Designing a Minibinder for Glycerol Dehydrogenase

The target is glycerol dehydrogenase from Limosilactobacillus: MAAHTFYNAYVKVIGPQRFTHGEIVALGNLFQVTLENDTALINEIRAYYHRVGLPLSLADLGVTQAEQLNSLAEYMAKPDNVRMQSIFPNITATTIRKTLAKLI

The starting binder: MSIEELAEIVEEEIEKNPKKLLEKIKNYEDLDKHVEEQEKEAKRIAKEKGLSPREIRLLILLYEYILAKGVLDKNQ

The two are predicted to dock like this:
């Protein structure tokens, strides 16, 4: 599951700030379905997050700068990130960055 | 099932069955180490409830979120 890879990157690159574990994992789940390009599932998850007050964007988690997106993407694309590579073989920092850009 | 109904199922299963997984999880690093066990538990629940492929996907995603919320955030 890519949500854990997103969570790890966020905590290491950005820092947890004032956000809960659940809030960061929740956006990690949205990242995963966005990367998979499952439009119906994306819409359903976003609607649920809106109803219960979970973050819908990287800005909601305090990520607003291009340098932050680049650093997150580079962290997640590391060759030794076995979990990310096993879920998405041949994933690149470019693909991750494009996905993160959809969540601004 | 709606995503809210699926979330309720996960919350109930976690509360009813705080087995070996919950005993191992004390922080987020523990949660990350046990991700495969989380997936197996979510798939077990999905099979028992007879969920569709879409509902299985939602359940797995919700399981990770609800564990983080219910175990790490709520017990701190």
């Amino acid at each position: 599951m890519a949500a854990h890879t997103f969570y790890n990157a966020y905590v290491k690159v950005i820092g947890p700030q004032r956000f809960t574990h659940g809030e960061i994992v929740a956006l990690g789940n949205l990242f995963q379905v966005t990367l998979e390009n499952d439009t119906a599932l994306i819409n359903e998850i976003r609607a649920y997050y809106h109803r219960v007050g979970l973050p819908l964007s990287l800005a909601d988690l305090g990520v607003t700068q291009a340098e932050q997106l680049n650093s997150l993407a580079e962290y997640m694309a590391k060759p030794d990130n076995v979990r990310m590579q096993s879920i998405f073989p041949n994933i690149t920092a470019t693909t991750i960055r494009k996905t993160l850009a959809k969540l601004i | 099932m709606s995503i809210e109904e699926l979330a309720e199922i996960v919350e109930e299963e976690i509360e009813k069955n705080p087995k070996k997984l919950l005993e191992k999880i004390k922080n987020y690093e523990d949660l990350d180490k046990h991700v495969e066990e989380q997936e197996k538990e979510a798939k077990r629940i999905a099979k028992e409830k007879g969920l569709s492929p879409r509902e299985i996907r939602l359940l797995i995603l919700l399981y990770e979120y609800i564990l983080a919320k219910g175990v790490l955030d709520k017990n701190q």

All structures and changes in binding described here come from computer prediction, with nothing measured at the bench.

1. What happens when R54D and L58I enter the binder's third helix together? The predicted effect is strongly negative. Originally, Arg54 forms a salt bridge with target Glu44, and Leu58 rests against target Leu41 and Ile45. The mutant cannot be placed reliably. Aspartate might repel Glu44 and isoleucine might fit poorly, but the two effects cannot be separated.

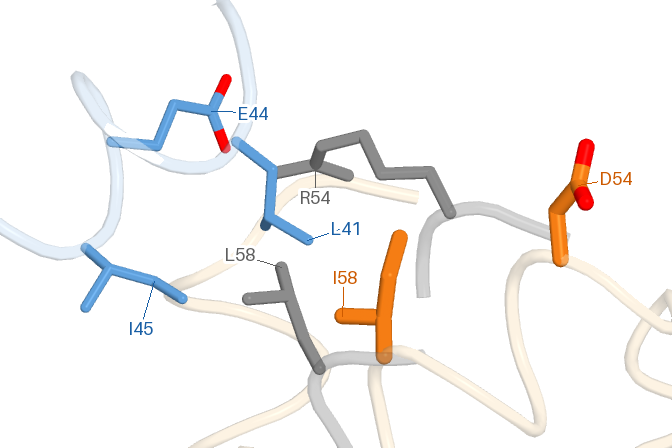
R54D and L58I near target Leu41, Glu44 and Ile45, with old side chains gray, new ones orange and target residues blue. These views use one predicted model apiece and draw its polar contacts as dashes; some don't hold up in repeat predictions, and the text doesn't count them.

2. How does E4K, a charge reversal in the first helix, fare? It is predicted to destabilize the complex severely. Binder Glu4 lies against target Tyr48 and pairs with target Arg51. With lysine, no dependable binding mode emerges, plausibly because two positive charges would now face each other.

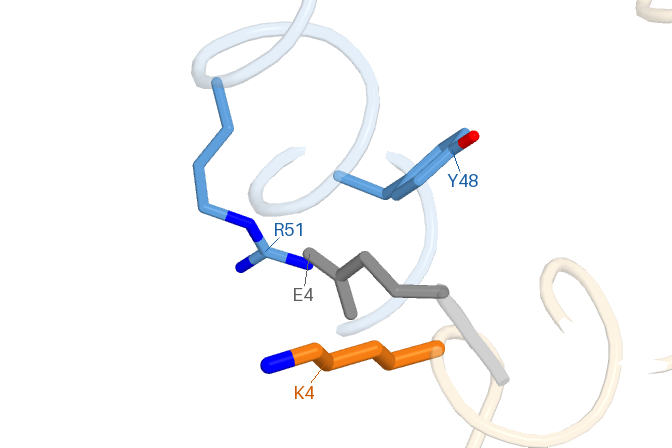
E4K beside target Tyr48 and Arg51.

3. What about E4D with Y28R, in the first and second helices? The pair is predicted to be deleterious. Asp4 keeps both of the glutamate's contacts. Binder Tyr28, however, sits against target His4, Tyr7 and His21, whereas Arg28 only grazes target Tyr7 and Asn8. Lost aromatic packing is a likely cause, though neither mutation is tested alone.

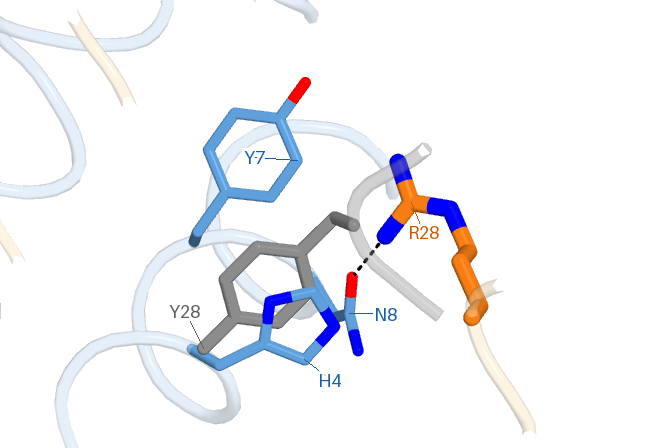
Y28R near target His4, Tyr7 and Asn8, with the old binder overlaid on the new pose.

4. Does the third helix tolerate L61V? The predicted effect is sharply negative. Binder Leu61 nestles against target Asn29, with a backbone hydrogen bond as well, and the mutant has no trustworthy placement. Valine is shorter and less suited to helices, so it may fail to fill this space.

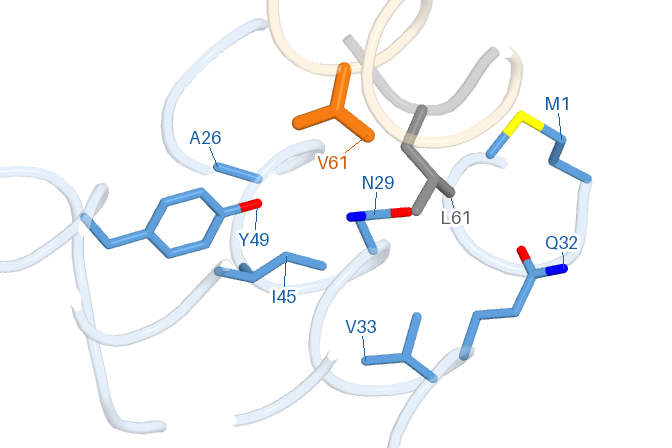
L61V among target residues including Ala26, Asn29, Val33 and Ile45.

5. What follows from R54A and I60A, both in the third helix? They are predicted to destabilize the complex greatly. Alanine can replace neither the salt bridge from binder Arg54 to target Glu44 nor the bulk that binder Ile60 sets against target Met1. The model finds no convincing arrangement, and either loss could be responsible.

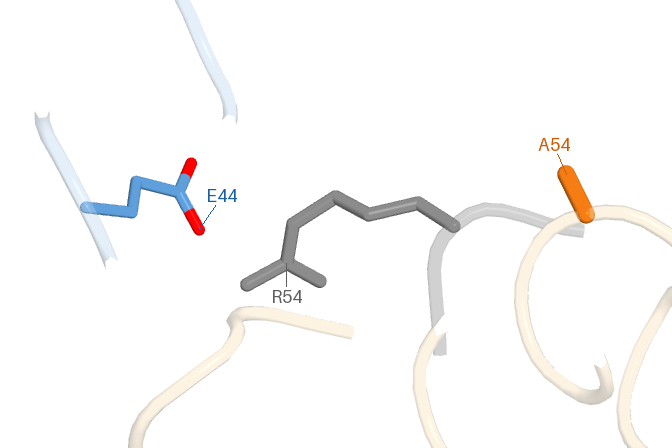
R54A beside target Glu44.

6. How does L72K, near the end of the third helix, turn out? It is predicted to be deleterious. Binder Leu72 leans on target His21, but lysine lies against target Thr20 instead, and binder Tyr65 loses touch with target Ala26. A compact nonpolar group seems to suit the histidine ring better than a flexible, charged one.

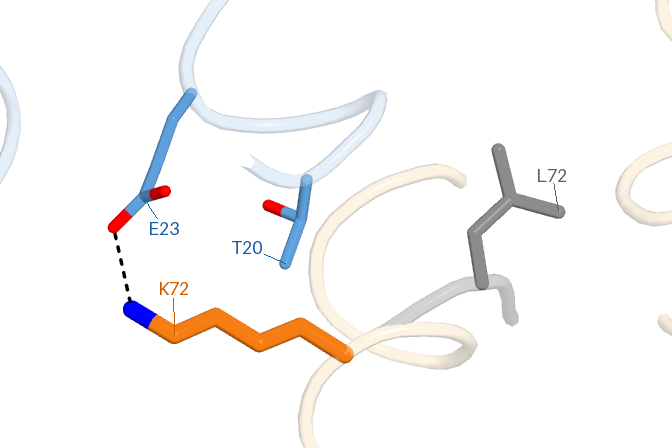
L72K near target Thr20 and Glu23, with the old binder overlaid on the new pose.

7. What does E4M do in the first helix? The predicted effect is heavily negative, and the binder's position becomes uncertain. Methionine could in principle cover target Tyr48 as Glu4 does, but it cannot form a salt bridge with target Arg51. Together with E4K, this suggests that the negative charge matters.

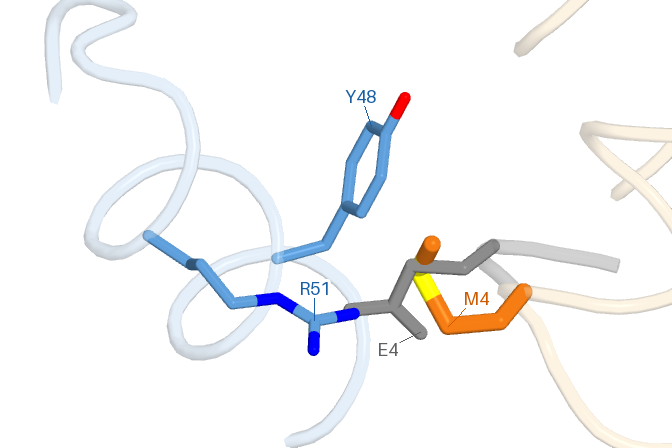
E4M beside target Tyr48 and Arg51.

8. And if E4D is combined with L62I in the third helix? This mutant is predicted to be highly deleterious. Binder Asp4 still meets target Tyr48 and Arg51, while the light touch of binder Leu62 on Tyr48 disappears with isoleucine. So small a change in contacts does not explain so large a drop, and neither mutation can be singled out.

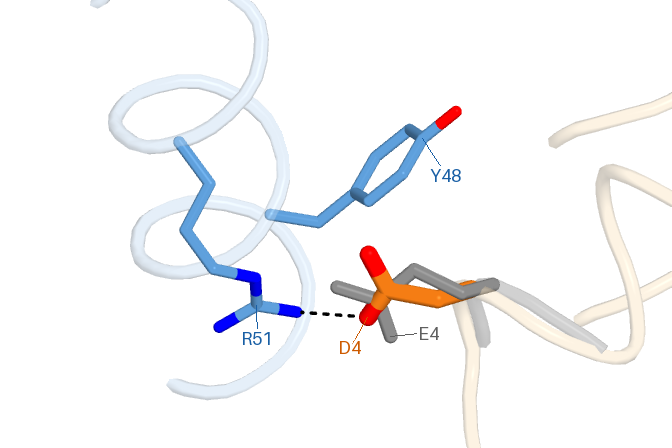
E4D beside target Tyr48 and Arg51.

9. What comes of L31H in the second helix? It is predicted to destabilize the complex substantially. Binder Leu31 rests on target His4, and the mutant yields no reliable complex to inspect. A rigid, polar ring may be hard to accommodate where a nonpolar side chain fits.

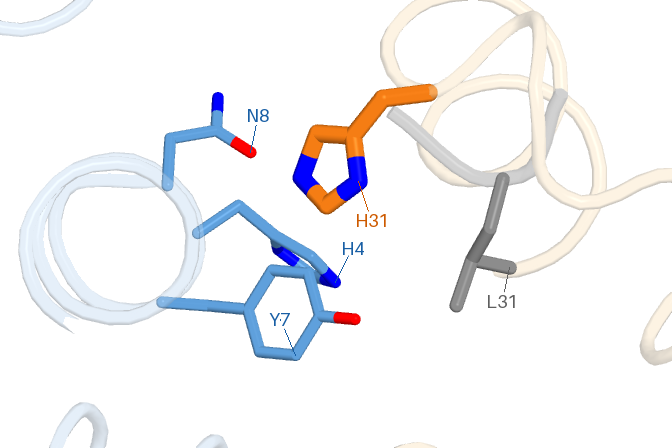
L31H near target His4, Tyr7 and Asn8.

10. Can the third helix take R57H? The predicted effect is strongly negative. Binder Arg57 makes a salt bridge with target Glu36, and with histidine the docking is unresolved. Being shorter and mostly uncharged at neutral pH, histidine probably cannot maintain that pairing.

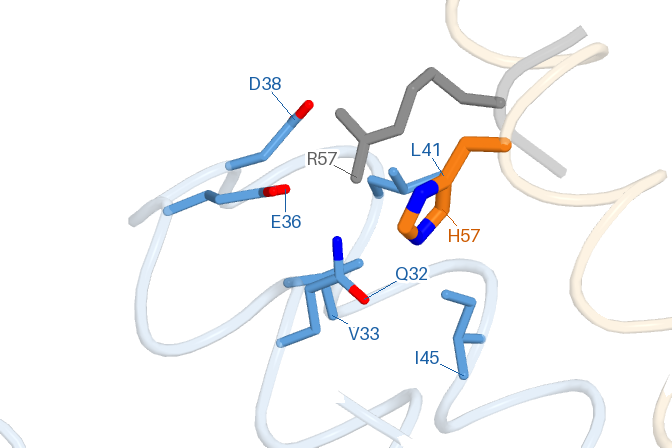
R57H near target Glu36, Asp38 and Leu41, with the mutant overlaid on the earlier design's pose.

11. What about R57L together with D73E, both in the third helix? They are predicted to be severely deleterious, leaving no credible placement. Leucine removes the charge that binder Arg57 offers target Glu36. Binder Asp73 hydrogen bonds to target Thr20 and His21 and to the backbone of His21 and Gly22, a network that a longer acid might overshoot. Either change could account for the result.

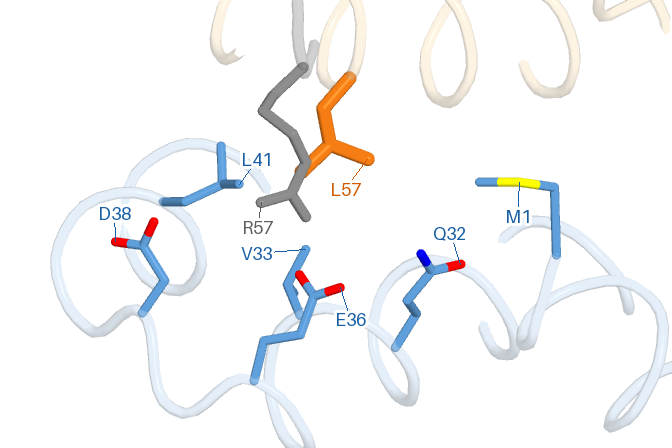
R57L near target Val33, Glu36 and Leu41.

12. How do D32V in the second helix and D73N in the third fare together? The predicted effect is profoundly negative. Binder Asp32 hydrogen bonds to target His4 and pairs with target Arg83, and valine can do neither. Asparagine at binder position 73 keeps the shape but drops the charge facing target Thr20, His21 and Gly22. With no reliable structure, their shares remain unknown.

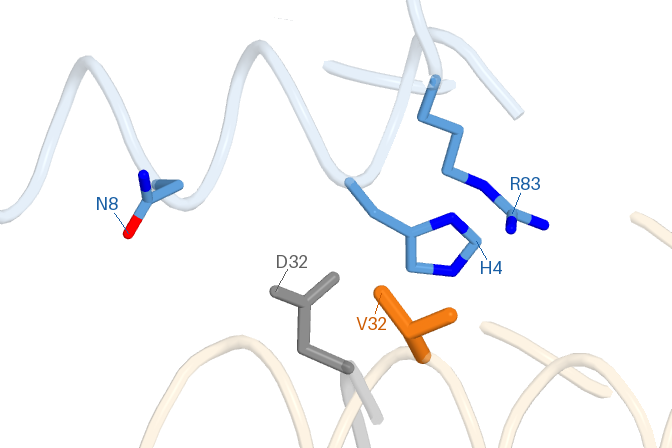
D32V near target His4, Asn8 and Arg83.

13. What does the larger side chain of L61W bring to the third helix? It is predicted to destabilize the complex drastically. Where binder Leu61 fits against target Asn29, tryptophan gives no settled arrangement. Since valine also fares badly, this site appears to select for leucine's size and shape.

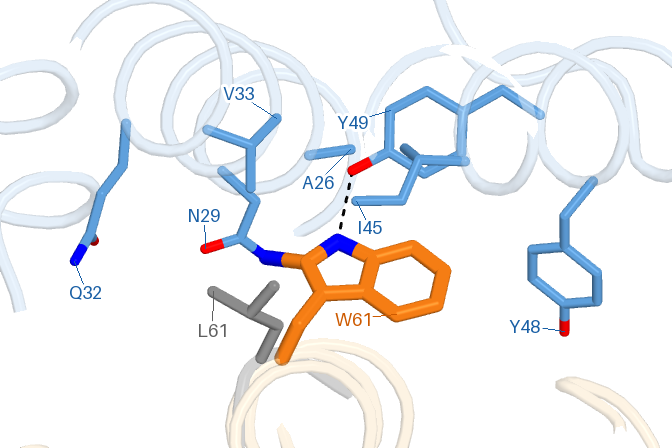
L61W among target residues including Asn29, Val33, Ile45 and Tyr48.

14. How does L58F, one helical turn away, compare? It is predicted to be very deleterious. Binder Leu58 makes nonpolar contact with target Leu41 and Ile45, and the mutant cannot be docked with confidence. Phenylalanine is nonpolar too, so the difficulty is probably the shape of its broad, stiff ring.

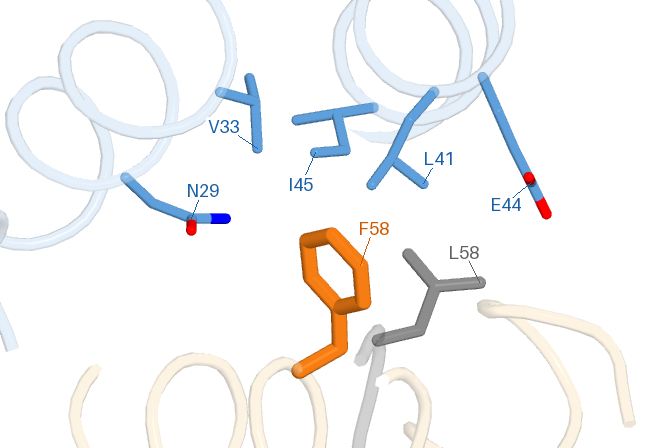
L58F near target Leu41, Glu44 and Ile45.

15. What happens when Y28F removes a hydroxyl from the second helix? The mutation is predicted to stabilize the complex, and this becomes the best design so far. Binder Phe28 stays against target His4 and Tyr7 but trades His21 for Val25, while binder Leu31 loses its contact with His4. A purely nonpolar ring may settle more comfortably beside the valine.

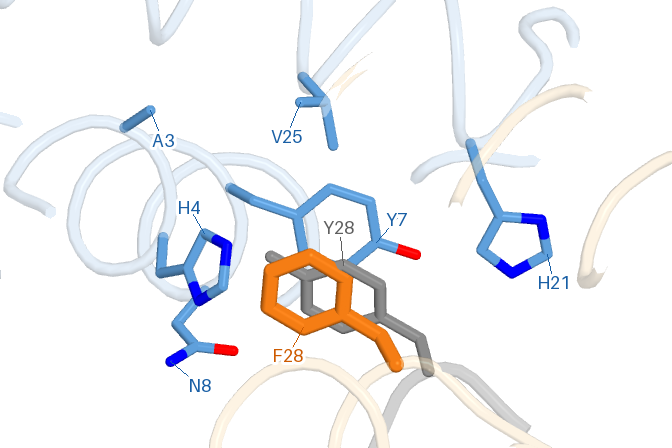
Y28F near target His4, Tyr7, His21 and Val25.

16. With Phe28 in place, what does D32E do in the same helix? The predicted effect is negative. Glutamate preserves the salt bridge and backbone hydrogen bond that binder Asp32 makes with target Arg83, but gives up its packing and hydrogen bond with target His4. Binder Val35 also parts from target Met1. The shorter acid seems better sized to engage both partners.

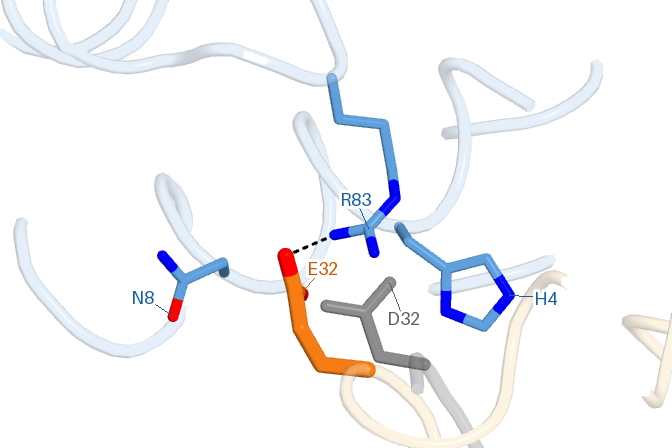
D32E near target His4, Asn8 and Arg83.

17. What follows from adding P18K in the first helix and R57K in the third? The pair is predicted to be beneficial and joins Phe28 in the best design so far. Binder position 18 has no lasting target contact before or after. Lys57, like arginine, pairs with target Glu36 and lies against target Leu41, and binder Leu31 regains target His4. These contacts do not readily explain the gain, and neither mutation can claim it alone.

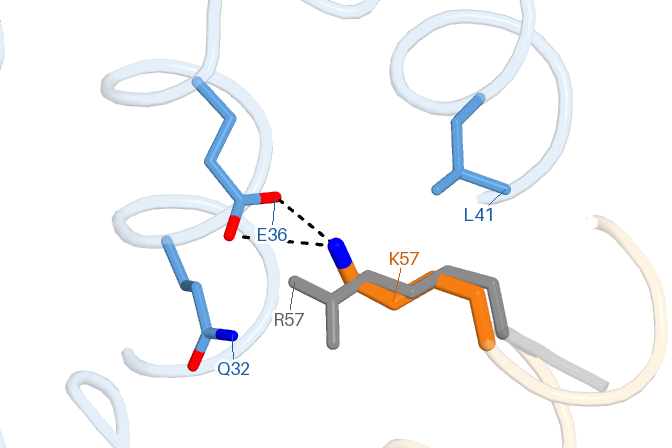
R57K near target Gln32, Glu36 and Leu41.

18. What does E36K, in the binder's second helix, add to that design? It is predicted to be neutral and is not kept. Neither side chain at this position holds a persistent target contact, which may explain the tolerance. Elsewhere, binder Gln76 gains target His21, binder Phe28 leaves target Val25, and binder Asp32 and Asp73 lose hydrogen bonds to target Asn8 and Thr20, respectively.

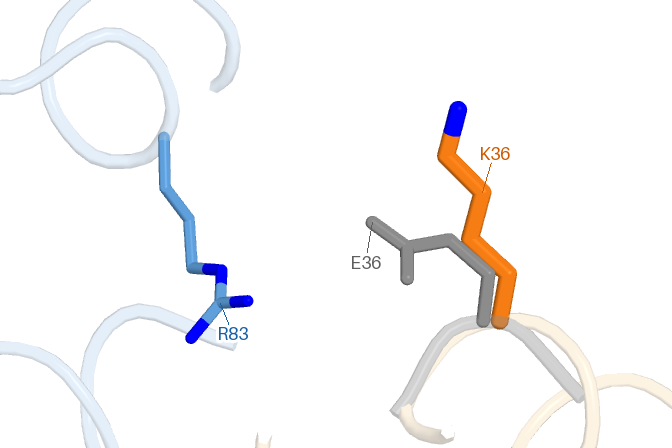
E36K near target Arg83.

19. What about F28Y with Q38M, both in the second helix? They are predicted to destabilize the complex relative to the best design so far. Binder Tyr28 gains a hydrogen bond to target His4 and contact with Asn8, but leaves Val25. Met38 loses the glutamine's faint touch on His4. Binder Leu31 also lets go of His4, while binder Glu64 now lies against both His4 and Val25. The result agrees with mutant 15 in favoring phenylalanine, although Q38M may contribute.

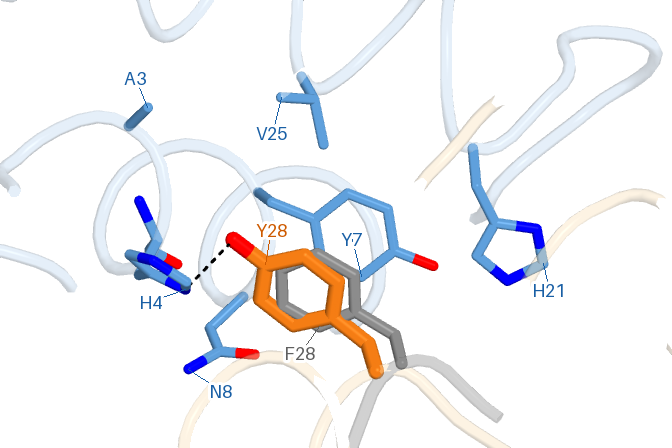
F28Y near target His4, Tyr7, Asn8 and Val25.

The best design overall is mutant 17, which carries P18K, Y28F and R57K and is predicted to form a far more stable complex than the starting binder: MSIEELAEIVEEEIEKNKKKLLEKIKNFEDLDKHVEEQEKEAKRIAKEKGLSPREIKLLILLYEYILAKGVLDKNQ

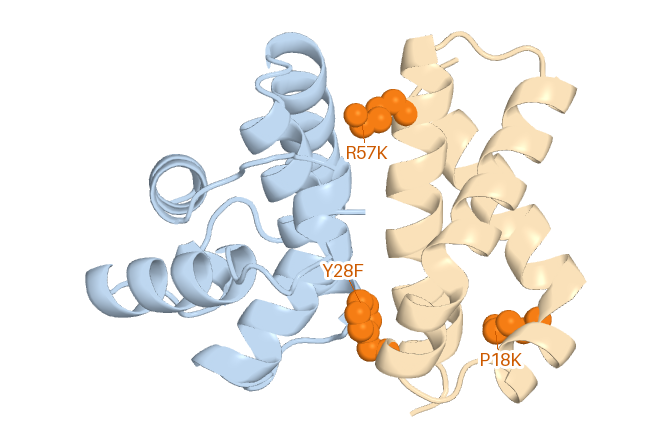
The final complex, with the target pale blue, the binder pale orange and side chains that differ from the start as orange spheres.

What, then, does this target want? The predictions favor complementary charges: an acid at binder position 4 for target Arg51, aspartate at 32 for target Arg83 and His4, and a long, positive side chain at 57 for target Glu36. Binder Arg54, facing target Glu44, and Asp73, facing target Thr20, His21 and Gly22, also look worth keeping, though they change only alongside other mutations.

For packing, the predictions favor phenylalanine at binder position 28, against target His4, Tyr7 and Val25, and leucine at 31, 58, 61 and 72. Binder Ile3, Val35, Glu64, Tyr65 and Ala68 complete the modelled interface but are untested. They argue against removing or reversing the paired charges, lengthening Asp32, and giving the leucine sites polar, smaller or bulkier side chains.